Side-chain swaps in a nanobody against a MIP18 family-like protein

The starting design is a nanobody (VHH) modelled against a MIP18 family-like domain-containing protein, with all three of its binding loops, the CDRs, on a largely helical surface.

Target sequence, which may be one domain of the protein: MENANPFVNEKTLPSHEIHLVDGKLAEITQKSIFEILRRIRDPEHPYNLEQLNIISLEDIGISELQDRTVLCSGGQPIKSIEVVFTPTVPHCSMAGIIGLSIIYQLLNFTQNHHIIVRIKENTHSTYQALNKQLSDKDRVLAAFENEGLVDVIESCIEGAMQFSGRSCEN

Starting nanobody: QVQLVESGGGLVQAGGSLRLSCVVSGSIDDYIAMGWYRQAPGKQRELVAAILSNGHTRYVDSVKGRFTISKDNAKKTVYLQMNSLKPEDTADYFCNLILDFLGEDEVWGQGTQVTVSS

The two are predicted to dock like this:
């Protein structure tokens, strides 16, 4: 289950300045979403998700679904944030925790968007089952009521809470 | 089929120490986290300390600096070292195991009583 010697990316992207309004991202972009996620700690290694190549900027999608068809039907555009991630090994036992940590952080800093978090196809031995579970909003929200699990998740996101100390002043 | 068996509770004077043990019996491939909870008479059960499968730990504020959670993966055992005990630490202590990332497969021990006299 554990990867004792993971690949660690030596070239990380520069920090992107973000702006918060009432604790939420003022702008929802690929770069701003990456900025709030990149420093989440892997539950099994002393490295963050960017350093382990678990997420990359290219794995983040921001969309307005059915922008033409929704507007034609008189509805408001449906906005989505999609994050695709890749565990360090195909048998990573903590892949679900990585997914929950990403969802938790997105809920902290965004609103009015559908959140889709999934494991990249064929990068984990049980990715289909894990992705079905991660997409089940009611079960995920129930998991966030579990004090023990939230402690695990908060230990992972602790370092990612520091990004705003400088970027919020502008 | 997975069971948790706690031991190490008892009566101790304030300022004393106890070490609780929780042994996991049965087959277990992987797990998310183990923890110690306590329940004093008339109160709700509360988290005391948790340890991830990778060794990361967390504590409730009232026990930081006095209690230490640790584990021995080879023995399938988690420990709670309780130092500088106070009467307020009197409670039933329960071991907990979370097996899946949604917390839907969760196992509890039967508990061990800790009584701290002044």
């Amino acid at each position: 289950m554990e990867n004792a010697n993971p690949f660690v990316n030596e070239k990380t992207l520069p920090s992107h300045e973000i702006h918060l309004v009432d604790g939420k991202l003022a702008e929802i972009t690929q770069k701003s979403i990456f900025e709030i996620l990149r420093r989440i700690r892997d539950p099994e290694h002393p490295y963050n998700l960017e350093q382990l190549n678990i997420i990359s900027l290219e794995d983040i999608g921001i969309s307005e679904l059915q922008d033409r068809t929704v507007l034609c039907s008189g509805g408001q555009p449906i906005k989505s944030i999609e994050v695709v991630f890749t565990p360090t090994v195909p048998h990573c036992s903590m892949a679900g925790i990585i997914g929950l940590s990403i969802i938790y952080q997105l809920l902290n800093f965004t609103q009015n968007h559908h959140i889709i978090v999934r494991i990249k196809e064929n990068t984990h031995s049980t990715y289909q089952a894990l992705n079905k579970q991660l997409s089940d909003k009611d079960r995920v929200l129930a998991a966030f009521e579990n004090e023990g699990l939230v402690d695990v998740i908060e230990s992972c996101i602790e370092g990612a809470m520091q990004f705003s100390g400088r970027s919020c002043e502008n | 089929q997975v069971q948790l068996v706690e031991s190490g509770g008892g009566l101790v004077q304030a300022g004393g120490s106890l070490r609780l043990s929780c042994v996991v019996s049965g087959s277990i491939d992987d797990y998310i986290a183990m923890g110690w909870y306590r329940q004093a008479p008339g109160k709700q059960r509360e988290l005391v300390a948790a340890i991830l499968s990778n060794g990361h730990t967390r504590y409730v504020d009232s026990v930081k600096g006095r209690f230490t959670i640790s584990k021995d993966n080879a023995k399938k055992t988690v420990y709670l070292q309780m130092n500088s005990l106070k009467p307020e630490d009197t409670a039933d202590y329960f071991c907990n195991l979370i097996l899946d990332f949604l917390g839907e497969d969760e196992v509890w021990g039967q508990g061990t009583q800790v009584t701290v006299s002044s």

Numbering runs sequentially along each chain and follows no antibody scheme. In CDR1, D30 rests on target S93, and I32 on target M94 and I97. In CDR2, L52 meets target V152, N54 hydrogen bonds to the backbone of target P43, and R58 forms salt bridges with target D151 and E154. In CDR3, I98 lies against target G148 and L149, while F101 sits among target G96, I97, L100, L130, Q133 and L134. Next to it, L102 touches target Q133, R139, V140 and A143, and E104 pairs with target R139.

All structures and binding effects described here are computed, and none is measured. Each variant is built on the current lead, the best design so far, which at first is the starting design.

1. What does swapping F to L at position 101 do? Prediction: The swap is harmful, and the starting design remains the current lead. Leucine at this CDR3 site still touches target G96, I97 and L100, but it no longer reaches L130, Q133 and L134. The phenyl ring spans two helical stretches of the target, and a smaller hydrophobic side chain probably leaves part of that space unfilled.

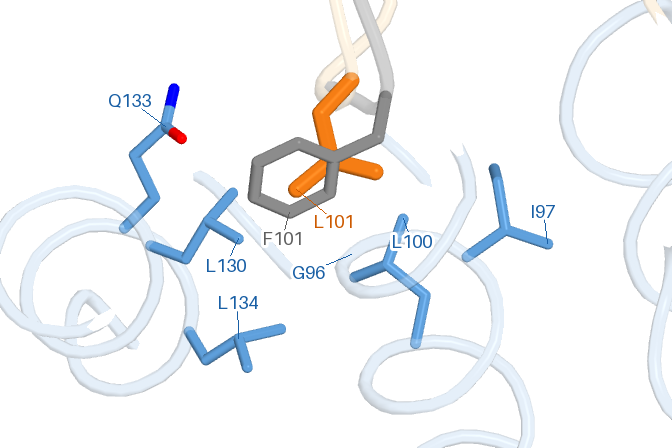
F to L at position 101, with the old side chain in gray, the new one in orange, and target G96, I97, L100, L130, Q133 and L134 in blue. Dashes in these pictures mark polar contacts in a single prediction; the discussion ignores those that don't recur across predictions.

2. How does the design fare with F to S at position 101 and E to T at position 104? Prediction: The pair is very harmful and is dropped. Of the patch the ring covers, serine touches only target G96, and threonine gives up the salt bridge to target R139. Elsewhere in CDR3, L102 trades target A143 for target L100, and the G103 backbone gains a hydrogen bond to target N146. Lost packing and lost charge pairing could both matter, but this variant cannot separate them.

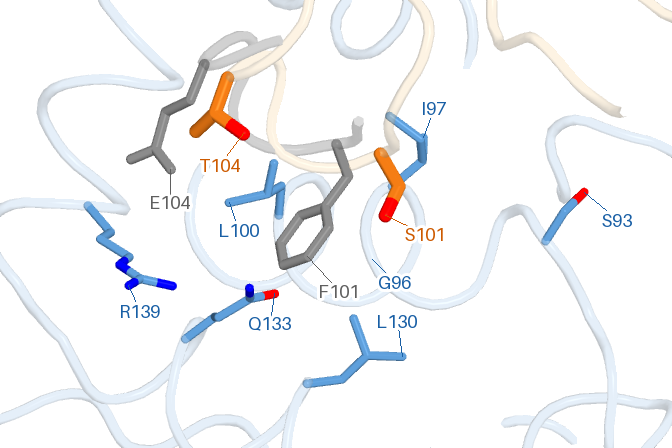
F to S at position 101 and E to T at position 104, with target residues including G96, I97, L100 and R139.

3. What about F to E at position 101? Prediction: This swap is harmful, so phenylalanine stays. Glutamate touches target G96 and hydrogen bonds to its backbone, but abandons the rest of the ring's contacts. Binder R58 also picks up a salt bridge to target E158. The new polar contacts apparently do not repay the cost of putting a charge where a ring covers mostly nonpolar surface.

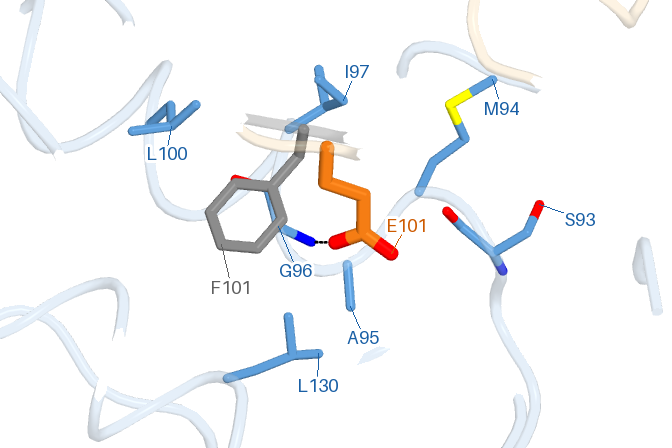
F to E at position 101, with target residues including M94, G96, I97, L100 and L130.

4. What follows from N to S at position 54? Prediction: The swap is helpful, and this variant becomes the current lead. Asparagine in CDR2 rests on target P43 and bonds to its backbone, whereas serine lies against target E44. Binder L52 now also reaches target P43 and M94. The shorter side chain may let the loop settle more comfortably, which would explain why giving up a hydrogen bond can pay.

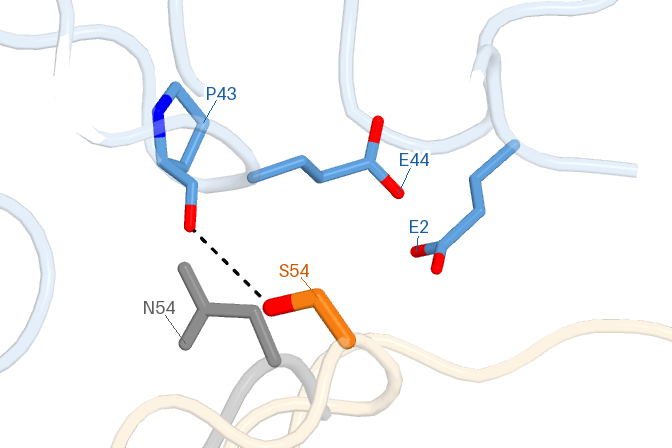
N to S at position 54, shown with target E2, P43 and E44.

5. What happens with L to Q at position 52 and H to N at position 56? Prediction: Together the swaps are helpful, and both join S54 in the current lead. Glutamine keeps the contact with target V152 and adds a hydrogen bond to S155, though it loses leucine's contacts with P43 and M94. Histidine at 56 leans on target R41 and hydrogen bonds to it, while asparagine only grazes R41 and P43. The backbone of binder framework residue L47 gains a hydrogen bond to target E147. Glutamine plausibly suits a spot where a nonpolar valine adjoins a polar serine, but neither swap can claim the gain from this variant alone.

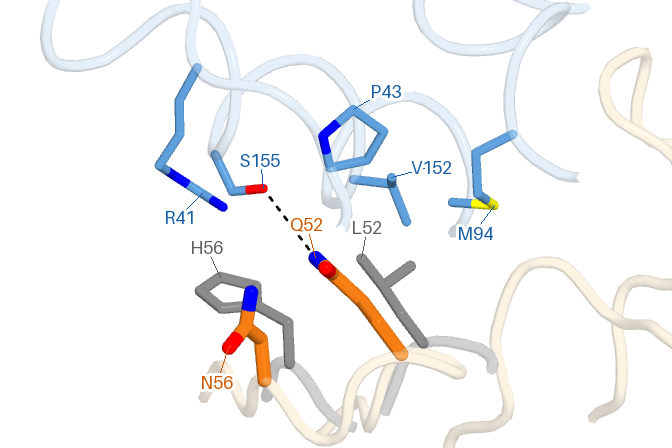
L to Q at position 52 and H to N at position 56, with target R41, P43, M94, V152 and S155.

6. What is the effect of R to L at position 58? Prediction: It is very harmful, and the current lead keeps arginine. Both side chains lie against target D151 and S155, but leucine cannot form arginine's salt bridges with D151 and E158. The binder framework also loses hydrogen bonds, from Y37 to the backbone of target G148 and from the L47 backbone to target E147. This acidic helix face seems to call for a positive charge as well as packing.

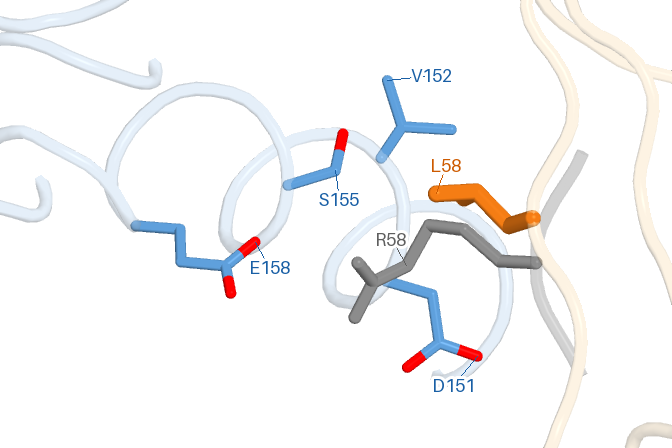
R to L at position 58, beside target D151, V152, S155 and E158.

7. How do Q to T at position 52 and N to H at position 56 work out? Prediction: The combination is harmless, faring about the same as the current lead, which stays in place. Threonine holds on to target V152 without the hydrogen bond to S155. Histidine restores the packing and hydrogen bond with target R41, and binder S54 gains a bond to the backbone of target P43. Losses and gains across CDR2 may roughly cancel.

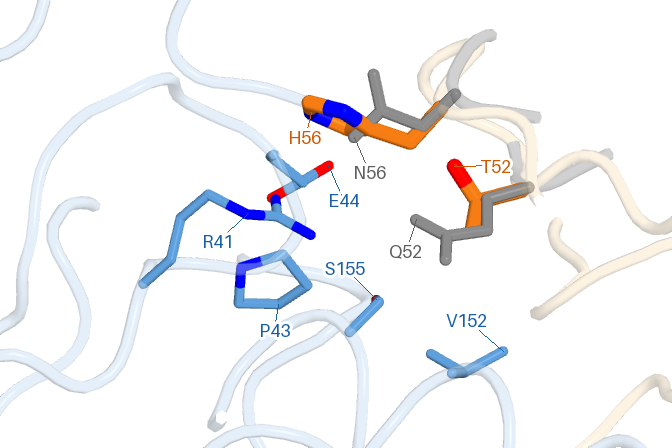
Q to T at position 52 and N to H at position 56, with target R41, P43, E44, V152 and S155.

8. What if N to H at position 56 comes with L to F at position 102? Prediction: This pairing is very harmful, and neither swap is kept. Histidine again hydrogen bonds to target R41. Phenylalanine retains leucine's contacts with target Q133, R139 and V140 and adds A143, while the bond from the binder L47 backbone to target E147 disappears. The contacts do not readily explain so large a drop. A bulky ring might shift how the nanobody sits, but its effect is not isolated here.

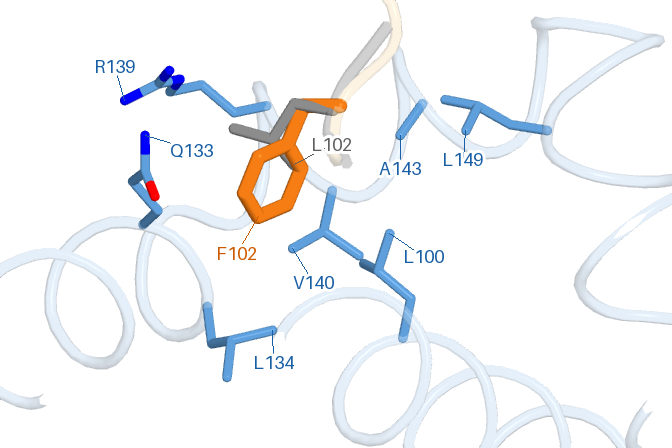
L to F at position 102, with target residues including Q133, R139, V140 and A143.

9. What comes of E to R at position 106? Prediction: Reversing this charge is very harmful, so glutamate stays. In the current lead, this CDR3 residue hydrogen bonds to target N146, which arginine merely brushes. Glutamate can accept a hydrogen bond from an asparagine amide, whereas arginine is a longer, positively charged donor. Either the lost bond or the altered charge could be responsible.

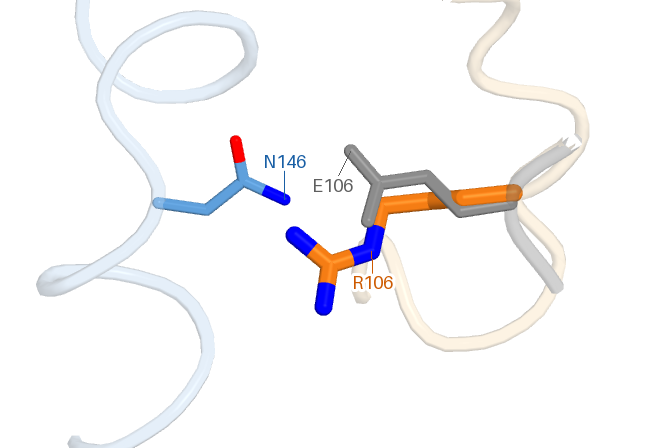
E to R at position 106, shown with target N146.

10. How does the design respond to I to Y at position 98? Prediction: The swap is very harmful and is discarded. Isoleucine in CDR3 sits against target G148 and L149, but the tyrosine variant cannot be placed reliably on the target, so there are no new contacts to interpret. Glycine lets a partner come close to the helix backbone, and one possibility is that a long aromatic side chain has no room there.

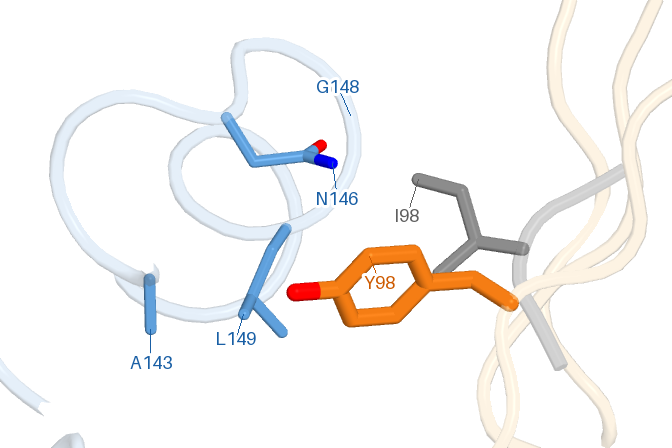
I to Y at position 98, with target A143, N146, G148 and L149.

11. With S54, Q52 and N56 in place, what does F to L at position 101 do? Prediction: On this background it is very harmful, and the current lead is unchanged. Leucine touches target G96, L100 and Q133 but loses I97, L130 and L134. Neighbouring binder L102 gains a contact with target L100, which apparently cannot replace the ring's broad hydrophobic coverage.

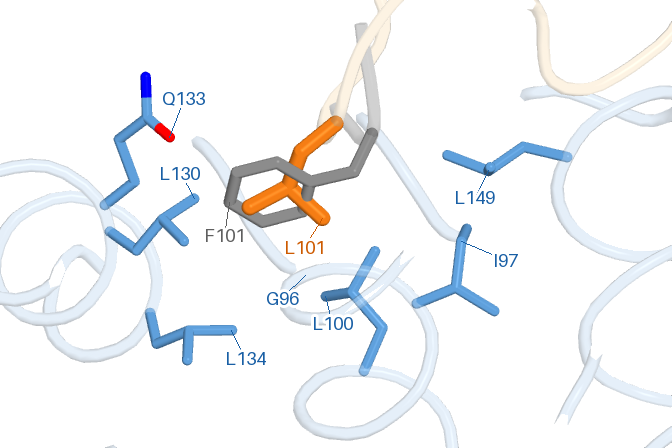
F to L at position 101, with target residues including G96, I97, L100, L130, Q133 and L134.

12. What does L to T at position 102 bring? Prediction: The result is very harmful, and leucine is retained. Leucine presses against target Q133, R139 and V140, while threonine makes only glancing contact with Q133, A143 and L149. Binder S54 gains a hydrogen bond to the backbone of target P43, without rescuing the variant. Threonine is probably too short and polar to cover the valine and the carbon-rich stems of the target's glutamine and arginine.

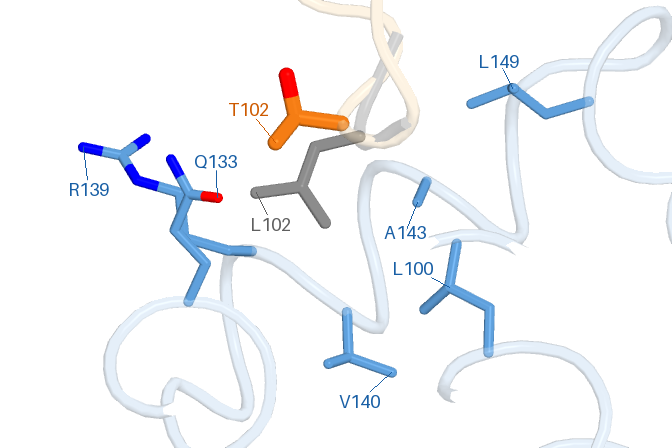
L to T at position 102, with target L100, Q133, R139, V140, A143 and L149.

13. What about F to Y at position 101 together with L to Y at position 102? Prediction: The double swap is very harmful and is not carried forward. Y101 keeps target G96, I97 and L130 but loses L100, Q133 and L134. Y102 keeps target Q133 but loses R139 and V140. Larger side chains thus cover less of the target, perhaps because their bulk and hydroxyl groups fit poorly in a largely nonpolar site. How the harm divides between them is unknown.

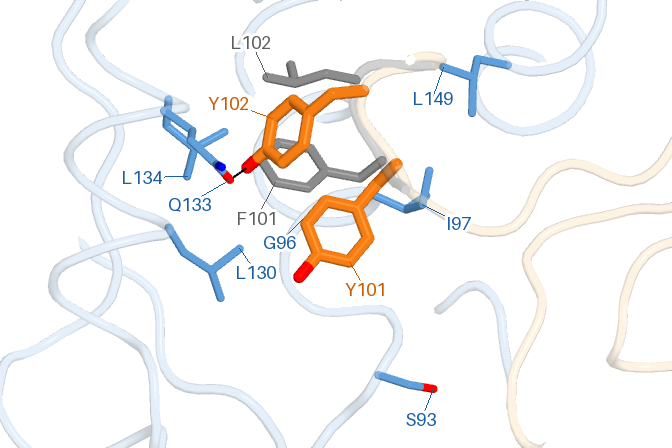
F to Y at position 101 and L to Y at position 102, with target residues including G96, I97, L130, Q133 and L134.

14. What is the effect of I to V at position 28? Prediction: This swap is helpful, and V28 enters the current lead. Neither side chain at this CDR1 position makes a lasting contact with the target, so the contacts do not explain the gain. An indirect effect on the loop's shape is possible, but that is conjecture.

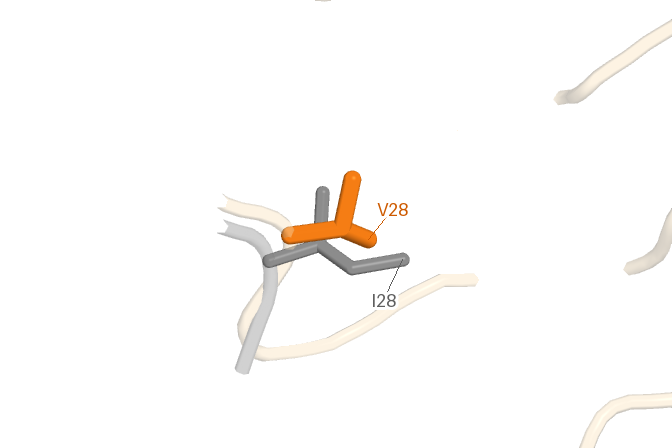
I to V at position 28, with no target residue near enough to be drawn.

15. With V28 also present, how does F to L at position 101 fare? Prediction: It is very harmful, and the current lead keeps phenylalanine. The ring occupies its usual site between target G96, I97 and L100 on one side and L130, Q133 and L134 on the other. With leucine, no trustworthy arrangement of the complex emerges. The earlier leucine variants suggest lost packing as the cause, though it cannot be traced here.

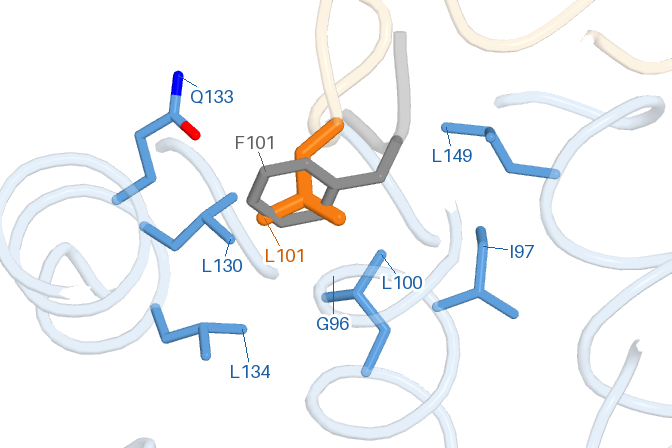
F to L at position 101, shown with target G96, I97, L100, L130, Q133, L134 and L149.

16. What happens with Q to L at position 52? Prediction: Going back to leucine is harmful, so glutamine stays. Leucine still meets target V152 but cannot hydrogen bond to S155. Binder I32 loses its contact with target V152, while binder N56 gains a bond to the backbone of target P43. This single swap shows that glutamine is favored over leucine on this background. A polar side chain may suit the site, although the S155 bond itself seems replaceable, since the threonine and histidine pair of variant 7 does about as well without it.

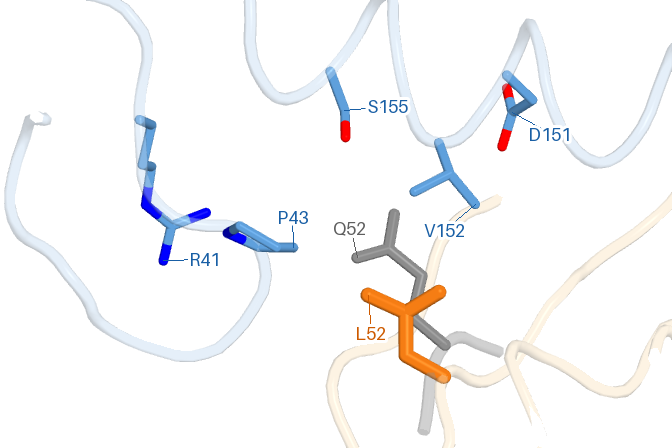
Q to L at position 52, with target R41, P43, D151, V152 and S155.

The best design overall carries I to V at position 28, L to Q at position 52, N to S at position 54 and H to N at position 56. It is predicted to be far better than the starting design, and its interface is modelled with confidence.

Final nanobody: QVQLVESGGGLVQAGGSLRLSCVVSGSVDDYIAMGWYRQAPGKQRELVAAIQSSGNTRYVDSVKGRFTISKDNAKKTVYLQMNSLKPEDTADYFCNLILDFLGEDEVWGQGTQVTVSS

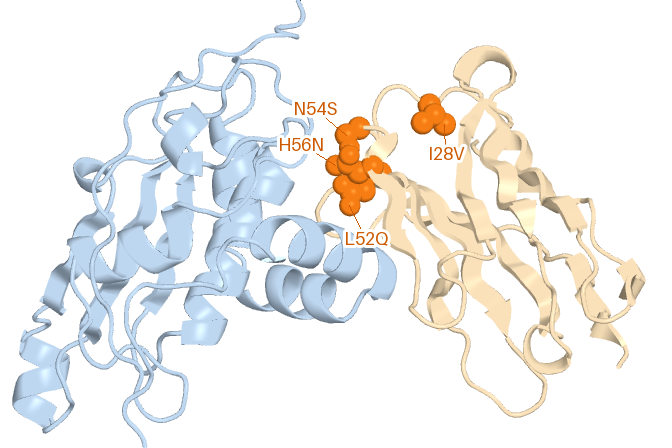
The whole final complex, with the target in pale blue, the binder in pale orange and the side chains that differ from the start as orange spheres.

What does this target want from a binder? The predictions favor a closely fitted hydrophobic CDR3. Phenylalanine at 101 spans the helical stretches bearing target I97 and L130, leucine at 102 covers target Q133, R139, V140 and A143, and isoleucine at 98 lies against target G148 and L149.

Around that core, they favor matched polar partners: arginine at 58 for target D151 and E158, glutamate at 106 for target N146, and glutamine over leucine at 52, beside target V152 and S155. A small serine is preferred to asparagine at 54, and valine to isoleucine at 28, the latter for no visible reason. The final model also has binder E104 paired with target R139 and framework hydrogen bonds from Y37 and L47, though neither these residues nor N56 are tested alone.

The predictions argue against a smaller or charged side chain at 101, a short polar one at 102, tyrosine at 98, removing the charge at 58 and reversing it at 106. Aromatic residues at 102 and tyrosine at 101 also look unfavorable, with the caution that they appear only in paired swaps.